The starting design is a 92-residue minibinder that lays its first and third helices against a helical surface of its target, the flagellar protein FlgN from Hyphomicrobiales.

Target sequence: MASIFGFRSRDPARDKQTDLARFDRLAKLLDQITAEIAAEKTGLEARYRSKSTNAAFLVESMENGSASARKLSEVGELTKSILNCEQRIAELVRQTSRMKELRHSLDAIVGEDGRSSDSHGEYVKPAGRFG

Starting binder: SKQQILKLLMAMFRGLYADRLEAAEERGEDEDEEEVEEAKEKIKELKEKIKGKSPLKRMNMIATLAEENPHLTVEQVDELKDLFEEAAKEAQ

This is the structural model for those sequences.
Amino acid sequence: MASIFGFRSRDPARDKQTDLARFDRLAKLLDQITAEIAAEKTGLEARYRSKSTNAAFLVESMENGSASARKLSEVGELTKSILNCEQRIAELVRQTSRMKELRHSLDAIVGEDGRSSDSHGEYVKPAGRFG
Amino acid sequence: SKQQILKLLMAMFRGLYADRLEAAEERGEDEDEEEVEEAKEKIKELKEKIKGKSPLKRMNMIATLAEENPHLTVEQVDELKDLFEEAAKEAQ
């Protein structure tokens, strides 16, 4: 039986390096995605600030003159635009949190592989209330 | 209508408040004393300028101050929030 599988003589140290290299590629991708999310959030925050400036000017112009159908339409469009920015920013915050959780789980896997996985279930806080 | 303008001002200030609060918390004790004192004086002036103004005008003036001053302390951000919400309640 050992002779049938003689072709599978493998170097355990090389296998570990191969596994760690695969996990490293995933870690780099997670870091790249996290950076992309952060960049989008930053751009949206700048856009939100610009829209807030426009809102302040629009409201002031309506207070100094009579409201018109055109200006009321602009208020509605700007309000929708601001709310859309806010919703997207909130989504990106949640996505960042998810990426951090994935990154942490991956780091734990890499740590187990580096130590021959002495414990599969690292201590995890018991099911508790988040509050 | 008045309700549309109110909705816009509420949406605008909610984001300004969150942004200014986050920035103030990140700075912690690394605040520029000169900028803090300038903002304190501007808020004092704002409180005088908003007397007698309509609720919507007051909301816009308060939001504008927050937008123009990125270096507010946590206390200053919360002070503007209280002024804004007081005017918003009166507008409703």

On binder helix 1, I5, L8, L9 and M12 cover a largely nonpolar patch around target A55, V59 and V75, while R14 and D19 form salt bridges with target E86 and R49. From helix 3, binder K57, N60 and E67 reach target E63, A56 and T53, respectively. All structures and outcomes here come from comparing a model's predictions, not from measurement. Each mutant is judged against its parent, the best design so far.

What happens when N60A trims a side chain on binder helix 3? The mutant scores far below the parent. The asparagine hydrogen-bonds to the backbone of target A56 and rests against target V59. With alanine the model cannot place the binder reliably, which suggests that a lone methyl group is too little to hold this spot.

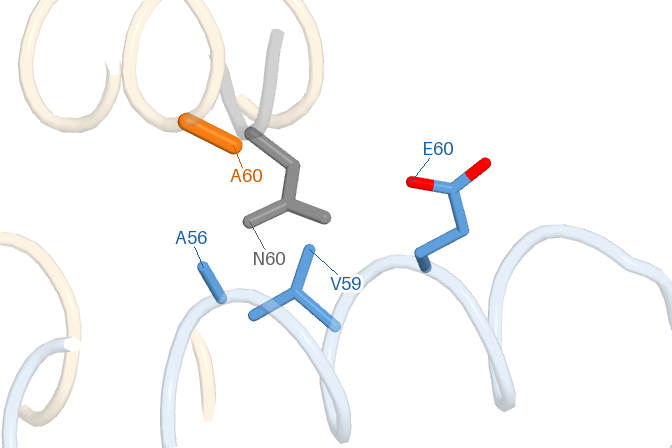
N60A beside target A56, V59 and E60, with the old side chain gray, the new one orange and target residues blue. The close-ups each come from a single predicted structure, whose polar contacts are dashed; the text goes by what most predictions agree on, which may be fewer bonds.

How does Q4I, near the start of helix 1, fare? It is less likely to bind, by the model. The glutamine only grazes target L72, V75 and T79, yet isoleucine leaves the binder without a dependable pose. Such light contacts do not explain the loss.

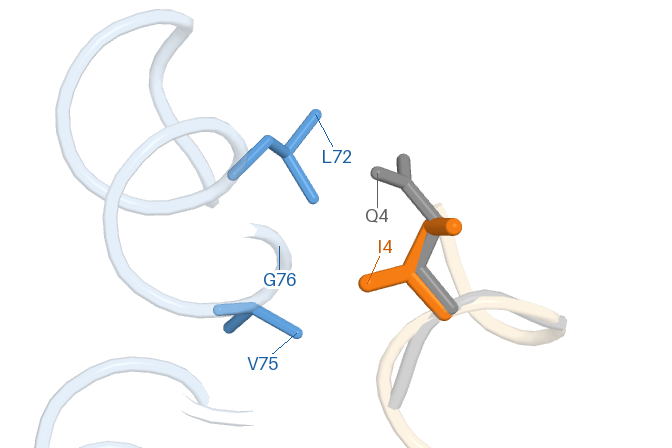
Q4I overlaid on the parent's pose, near target L72, V75 and G76.

What does A11L+N60T do? It falls far below the parent in score. Binder A11 has a backbone hydrogen bond to target Y48, and binder N60 bonds to target A56, but the mutant's placement is too uncertain to show new contacts. Either replacement, or both, could be responsible.

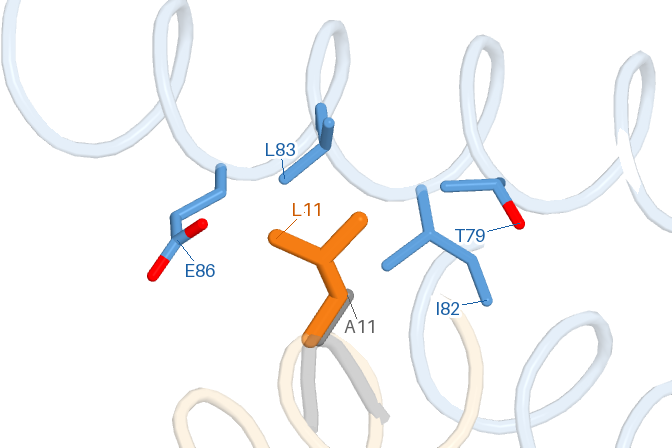
A11L overlaid on the parent's pose, near target T79, I82, L83 and E86.

And a longer side chain, N60M? The model finds this mutant far less likely to bind and settles on no clear pose. Methionine could in principle lie against target V59, but it cannot donate asparagine's hydrogen bond to target A56. Nonpolar bulk alone seems insufficient here.

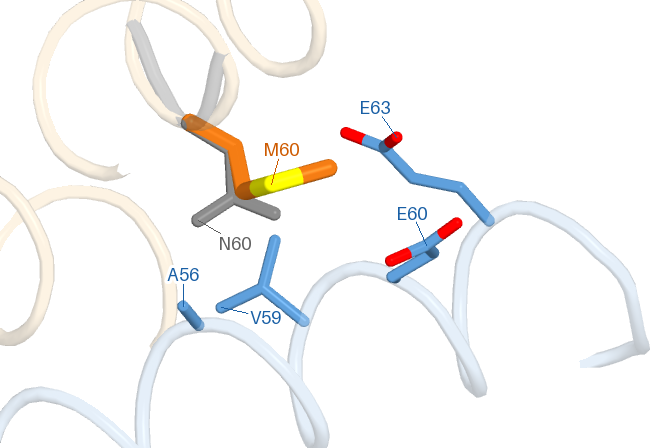
N60M overlaid on the parent's pose, near target A56, V59, E60 and E63.

What comes of R20N, farther along helix 1? It scores far above the parent and is carried forward. The arginine has no stable partner, and the asparagine merely brushes target R49. Elsewhere, binder E22 gains a salt bridge to target K41 and binder E67 a backbone hydrogen bond to target R49, although binder D19 now sits near the like-charged target E45. Removing a positive charge beside target R49 probably lets this end of the interface settle.

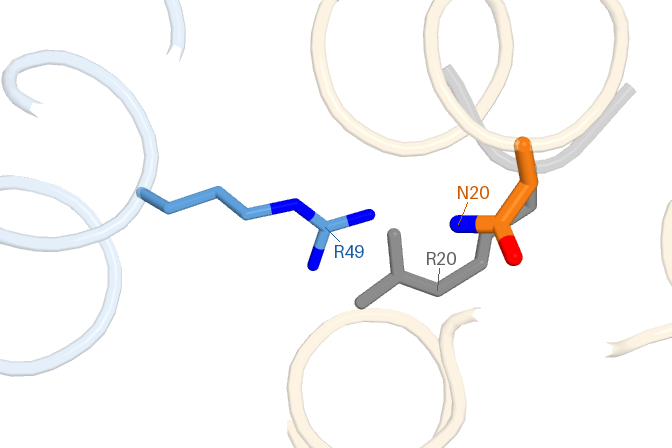
R20N beside target R49.

What if D19I makes the neighboring position nonpolar? This mutant is more likely to bind, by the model, and becomes the parent. The aspartate pairs with target R49 but also lies near the negative target E45. Isoleucine gives up both interactions to lie against target E45 and Y48, and binder N20 gains a hydrogen bond to target R49. Nonpolar contact without repulsion appears to be worth more than the salt bridge.

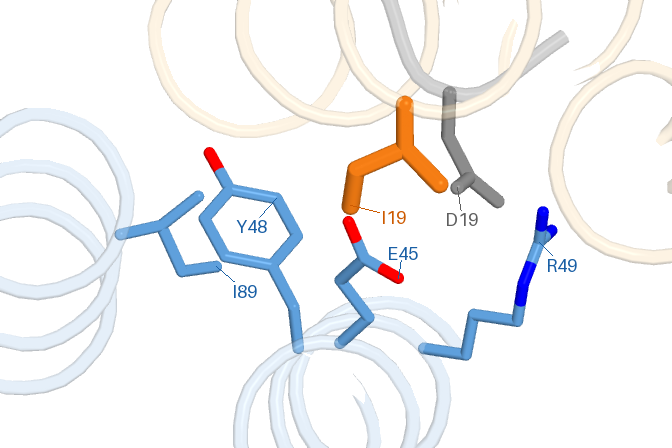
D19I among target E45, Y48, R49 and I89.

Does A11M change the picture? It scores about level with the parent, so alanine stays. Methionine keeps the backbone bond to target Y48 and the contact with target L83, and also reaches target T79. Binder M12 and A66 gain backbone hydrogen bonds while binder K57 stops leaning on target E63, for no net benefit.

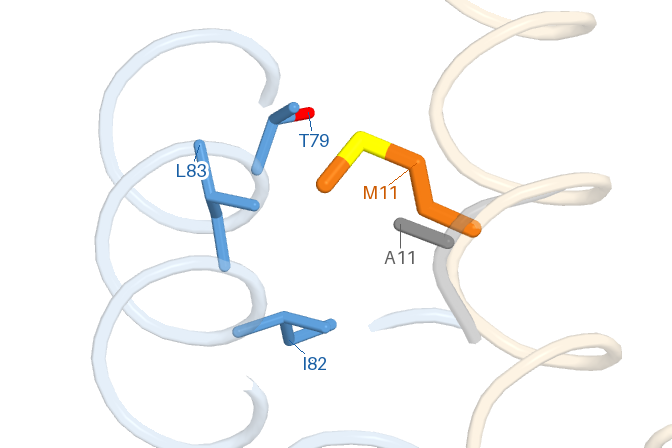
A11M near target T79, I82 and L83.

How does helix 3 respond to N60R+E67N? The pair scores above the parent, and both replacements are kept. Binder R60 loses the hydrogen bond to target A56 but stretches along target A56, V59, E60 and E63, forming a salt bridge with the last, to which binder K57 loses a backbone bond. Binder N67 retains the bonds to target R49 and T53, adds one to the R49 backbone, and nestles against target R49 and S52. A long cation plausibly suits the acidic patch, and a short amide the closer fit, but neither can be credited alone.

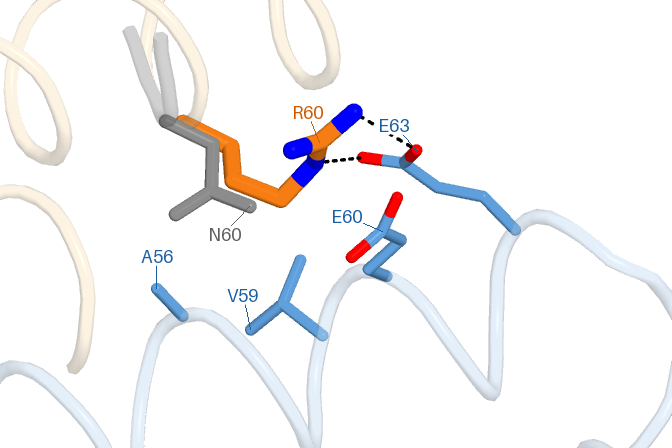
N60R alongside target A56, V59, E60 and E63.

What about the branched side chain of A11V? The score hardly moves, and the parent stands. Valine adds contact with target I82 while keeping target L83 and the bond to target Y48. That bond uses the binder's backbone, which may be why the side chain matters little.

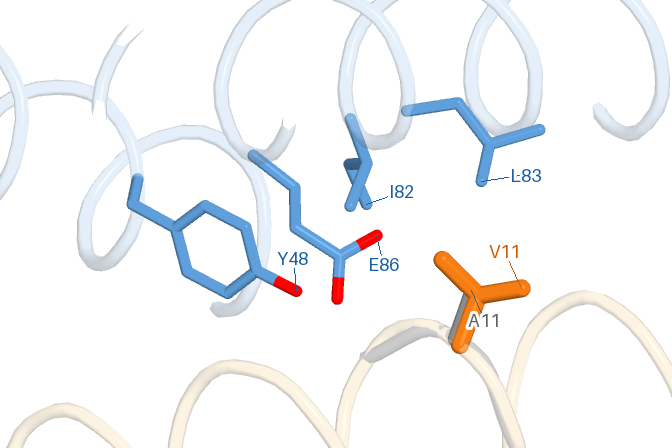
A11V near target Y48, I82, L83 and E86.

What follows when Q4P+P55A adds one proline and removes another? The mutant is about as likely to bind, by the model, and is not kept. Binder position 4 trades a hydrogen bond to the backbone of target L72 for nonpolar contact with that residue. Position 55, on helix 3, has no lasting target contact in either form.

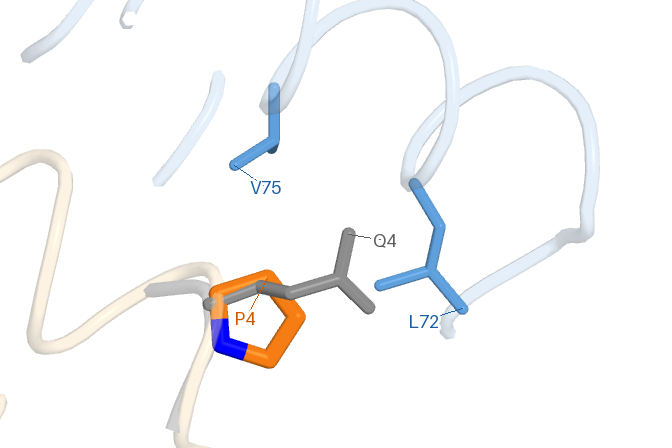
Q4P near target L72 and V75.

What is the effect of L8R on helix 1? The score drops far below the parent's. Leucine sits among target A55, V75, L78 and T79, and with arginine no trustworthy pose emerges. The likely cause is a long, charged side chain forced into a mostly hydrophobic pocket.

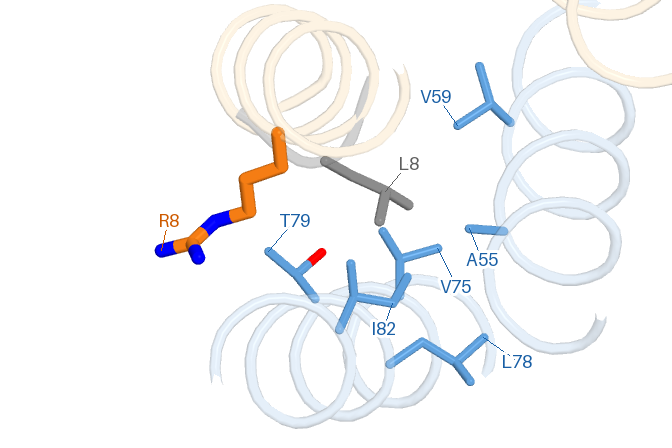
L8R among target A55, V59, V75, L78, T79 and I82.

Does a negative charge from N20E matter? By the model, the chance of binding is about unchanged, and asparagine remains. Its hydrogen bond to target R49 gives way to a salt bridge and close contact, and binder L16 also meets that arginine. An exposed salt bridge competes with water, so it may offer little over a hydrogen bond.

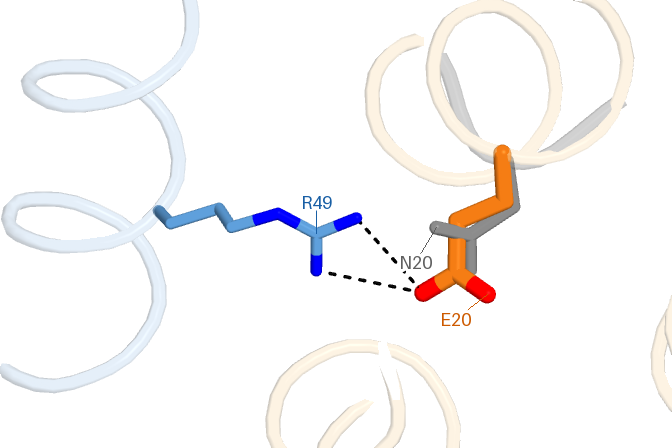
N20E beside target R49.

How about V74K, on helix 4? It scores much like the parent and is left behind. Neither valine nor lysine engages the target steadily, consistent with a position outside the interface.

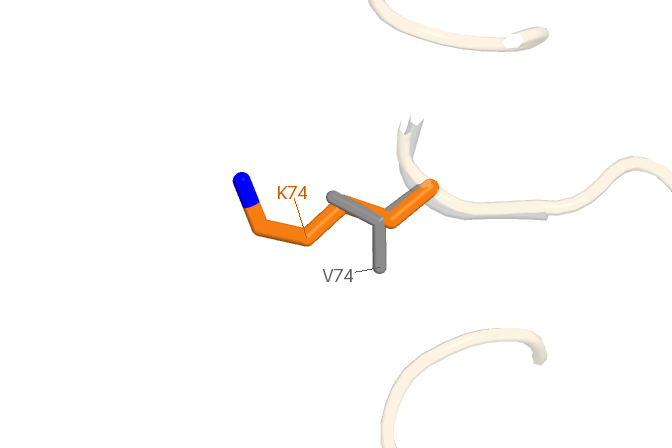
V74K, with no target residue close enough to draw.

What does shortening a side chain with Q4S bring? The mutant roughly ties with the parent, which stays. Serine loses the bond to the backbone of target L72 and only skims target V75 and T79, so that bond seems dispensable.

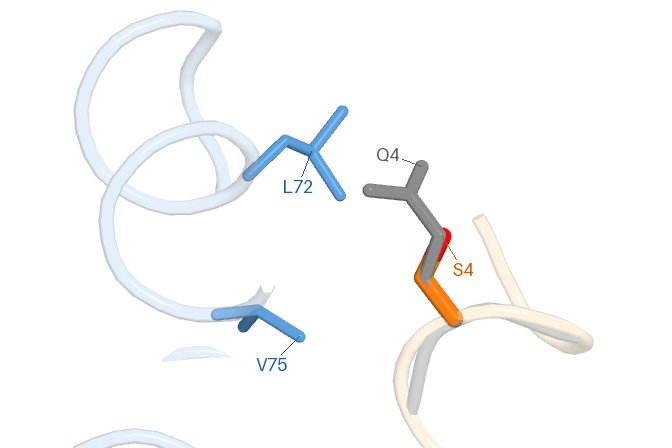
Q4S near target L72 and V75.

How does the interface take the large ring of A11W? The model rates binding about equally likely, and alanine is retained. Tryptophan preserves the backbone bond to target Y48 and the contact with target L83, though binder L8 loses touch with target L78. The bulk is accommodated but finds no new partner.

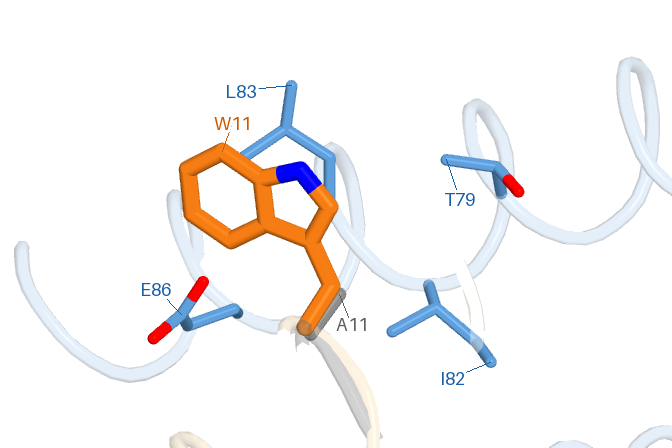
A11W near target T79, I82, L83 and E86.

What happens when E22H removes an acid from helix 1? The score holds about steady, and the parent is unchanged. Glutamate attracts target K41 but lies near the like-charged target E45, whereas histidine simply hydrogen-bonds to the lysine. The lost attraction and the relieved repulsion may cancel.

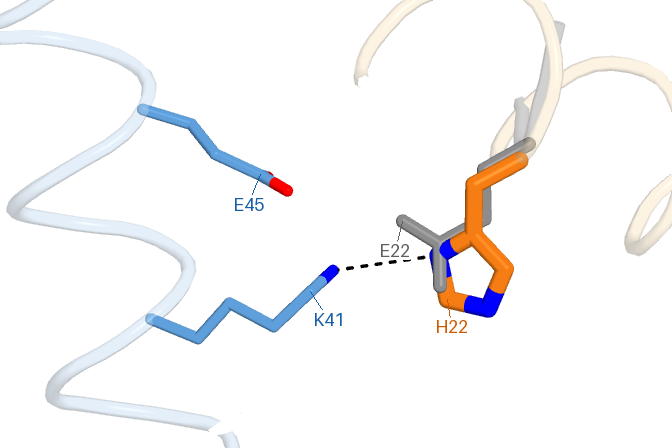
E22H near target K41 and E45.

And if L16V+E22D shortens two side chains on that helix? This mutant scores on a par with the parent and is not adopted. Binder L16 lies against target Y48 and S52, which valine scarcely reaches, and binder D22 loses the salt bridge to target K41. Binder A11 and N67 also shed contacts, with target L83 and S52. The thinner interface does not explain the steady score.

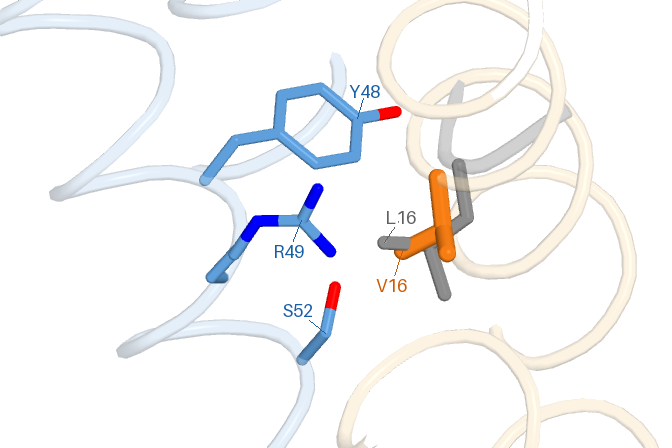
L16V near target Y48, R49 and S52.

Where does E22D+N67W land? It is far less likely to bind, by the model. Binder D22 loses the bridge to target K41 while staying near target E45. Binder W67 keeps its own backbone bond to target R49 and touches target T53, but loses the amide's hydrogen bonds and snug fit, and binder L9 parts from target V59. Since E22D is tolerated alongside L16V, tryptophan is the likelier cause, though it is never tested alone.

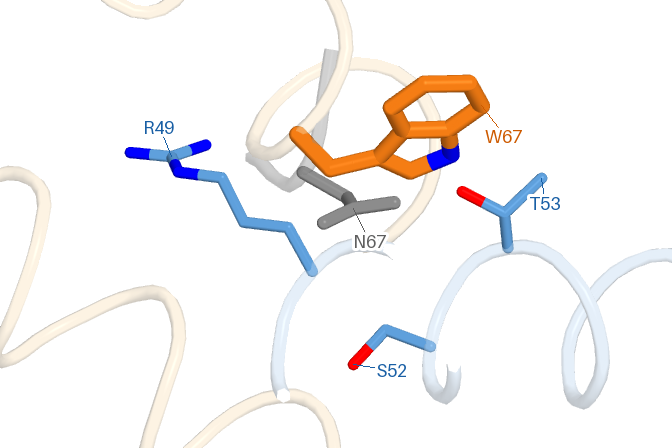
N67W near target R49, S52 and T53.

What does P70E do in a binder loop? It scores about the same as the parent and is not carried forward. Proline only brushes target R49, while glutamate lies against it and forms a salt bridge. As with N20E, giving this arginine a charged partner brings no clear predicted gain.

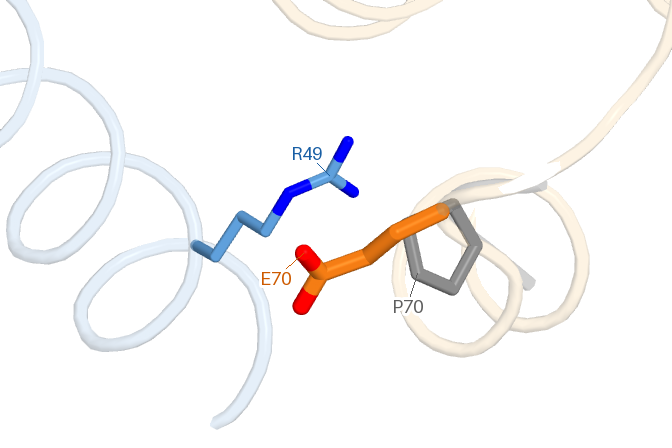
P70E beside target R49.

The best design overall carries D19I+R20N+N60R+E67N. It scores far above the start, and its interface is predicted with confidence.

Final binder: SKQQILKLLMAMFRGLYAINLEAAEERGEDEDEEEVEEAKEKIKELKEKIKGKSPLKRMRMIATLANENPHLTVEQVDELKDLFEEAAKEAQ

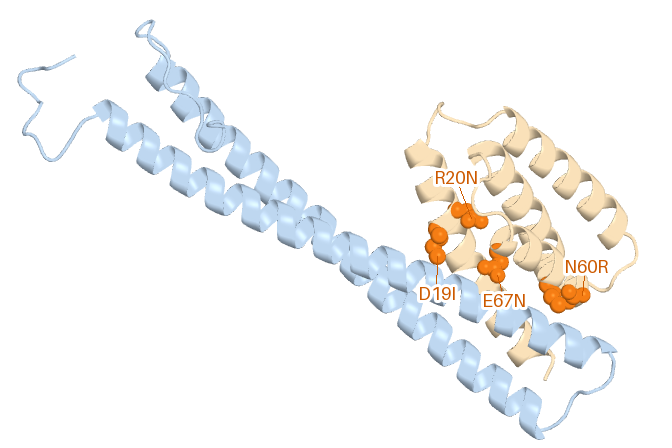
The whole final complex, with the target pale blue, the binder pale orange and side chains that differ from the start as orange spheres.

For this target, the predictions favor a hydrophobic face on binder helix 1, where I5, L8, L9 and M12 cover the surface around target S52, A55, V59 and V75. Farther along, they favor a nonpolar I19 against target Y48, which also bonds to the binder backbone at positions 11 and 15, and an amide or acid at binder position 20 facing target R49. On helix 3, the preferred combination is a long, positive R60 beside target E60 and E63, with a compact N67 hydrogen-bonding to target R49 and T53.

The model disfavors arginine at binder positions 8 and 20, alanine or methionine at 60, isoleucine at 4 and probably tryptophan at 67. It is largely indifferent to the single replacements tried at binder positions 11, 22, 70 and 74, so an added contact or salt bridge does not by itself make predicted binding more likely.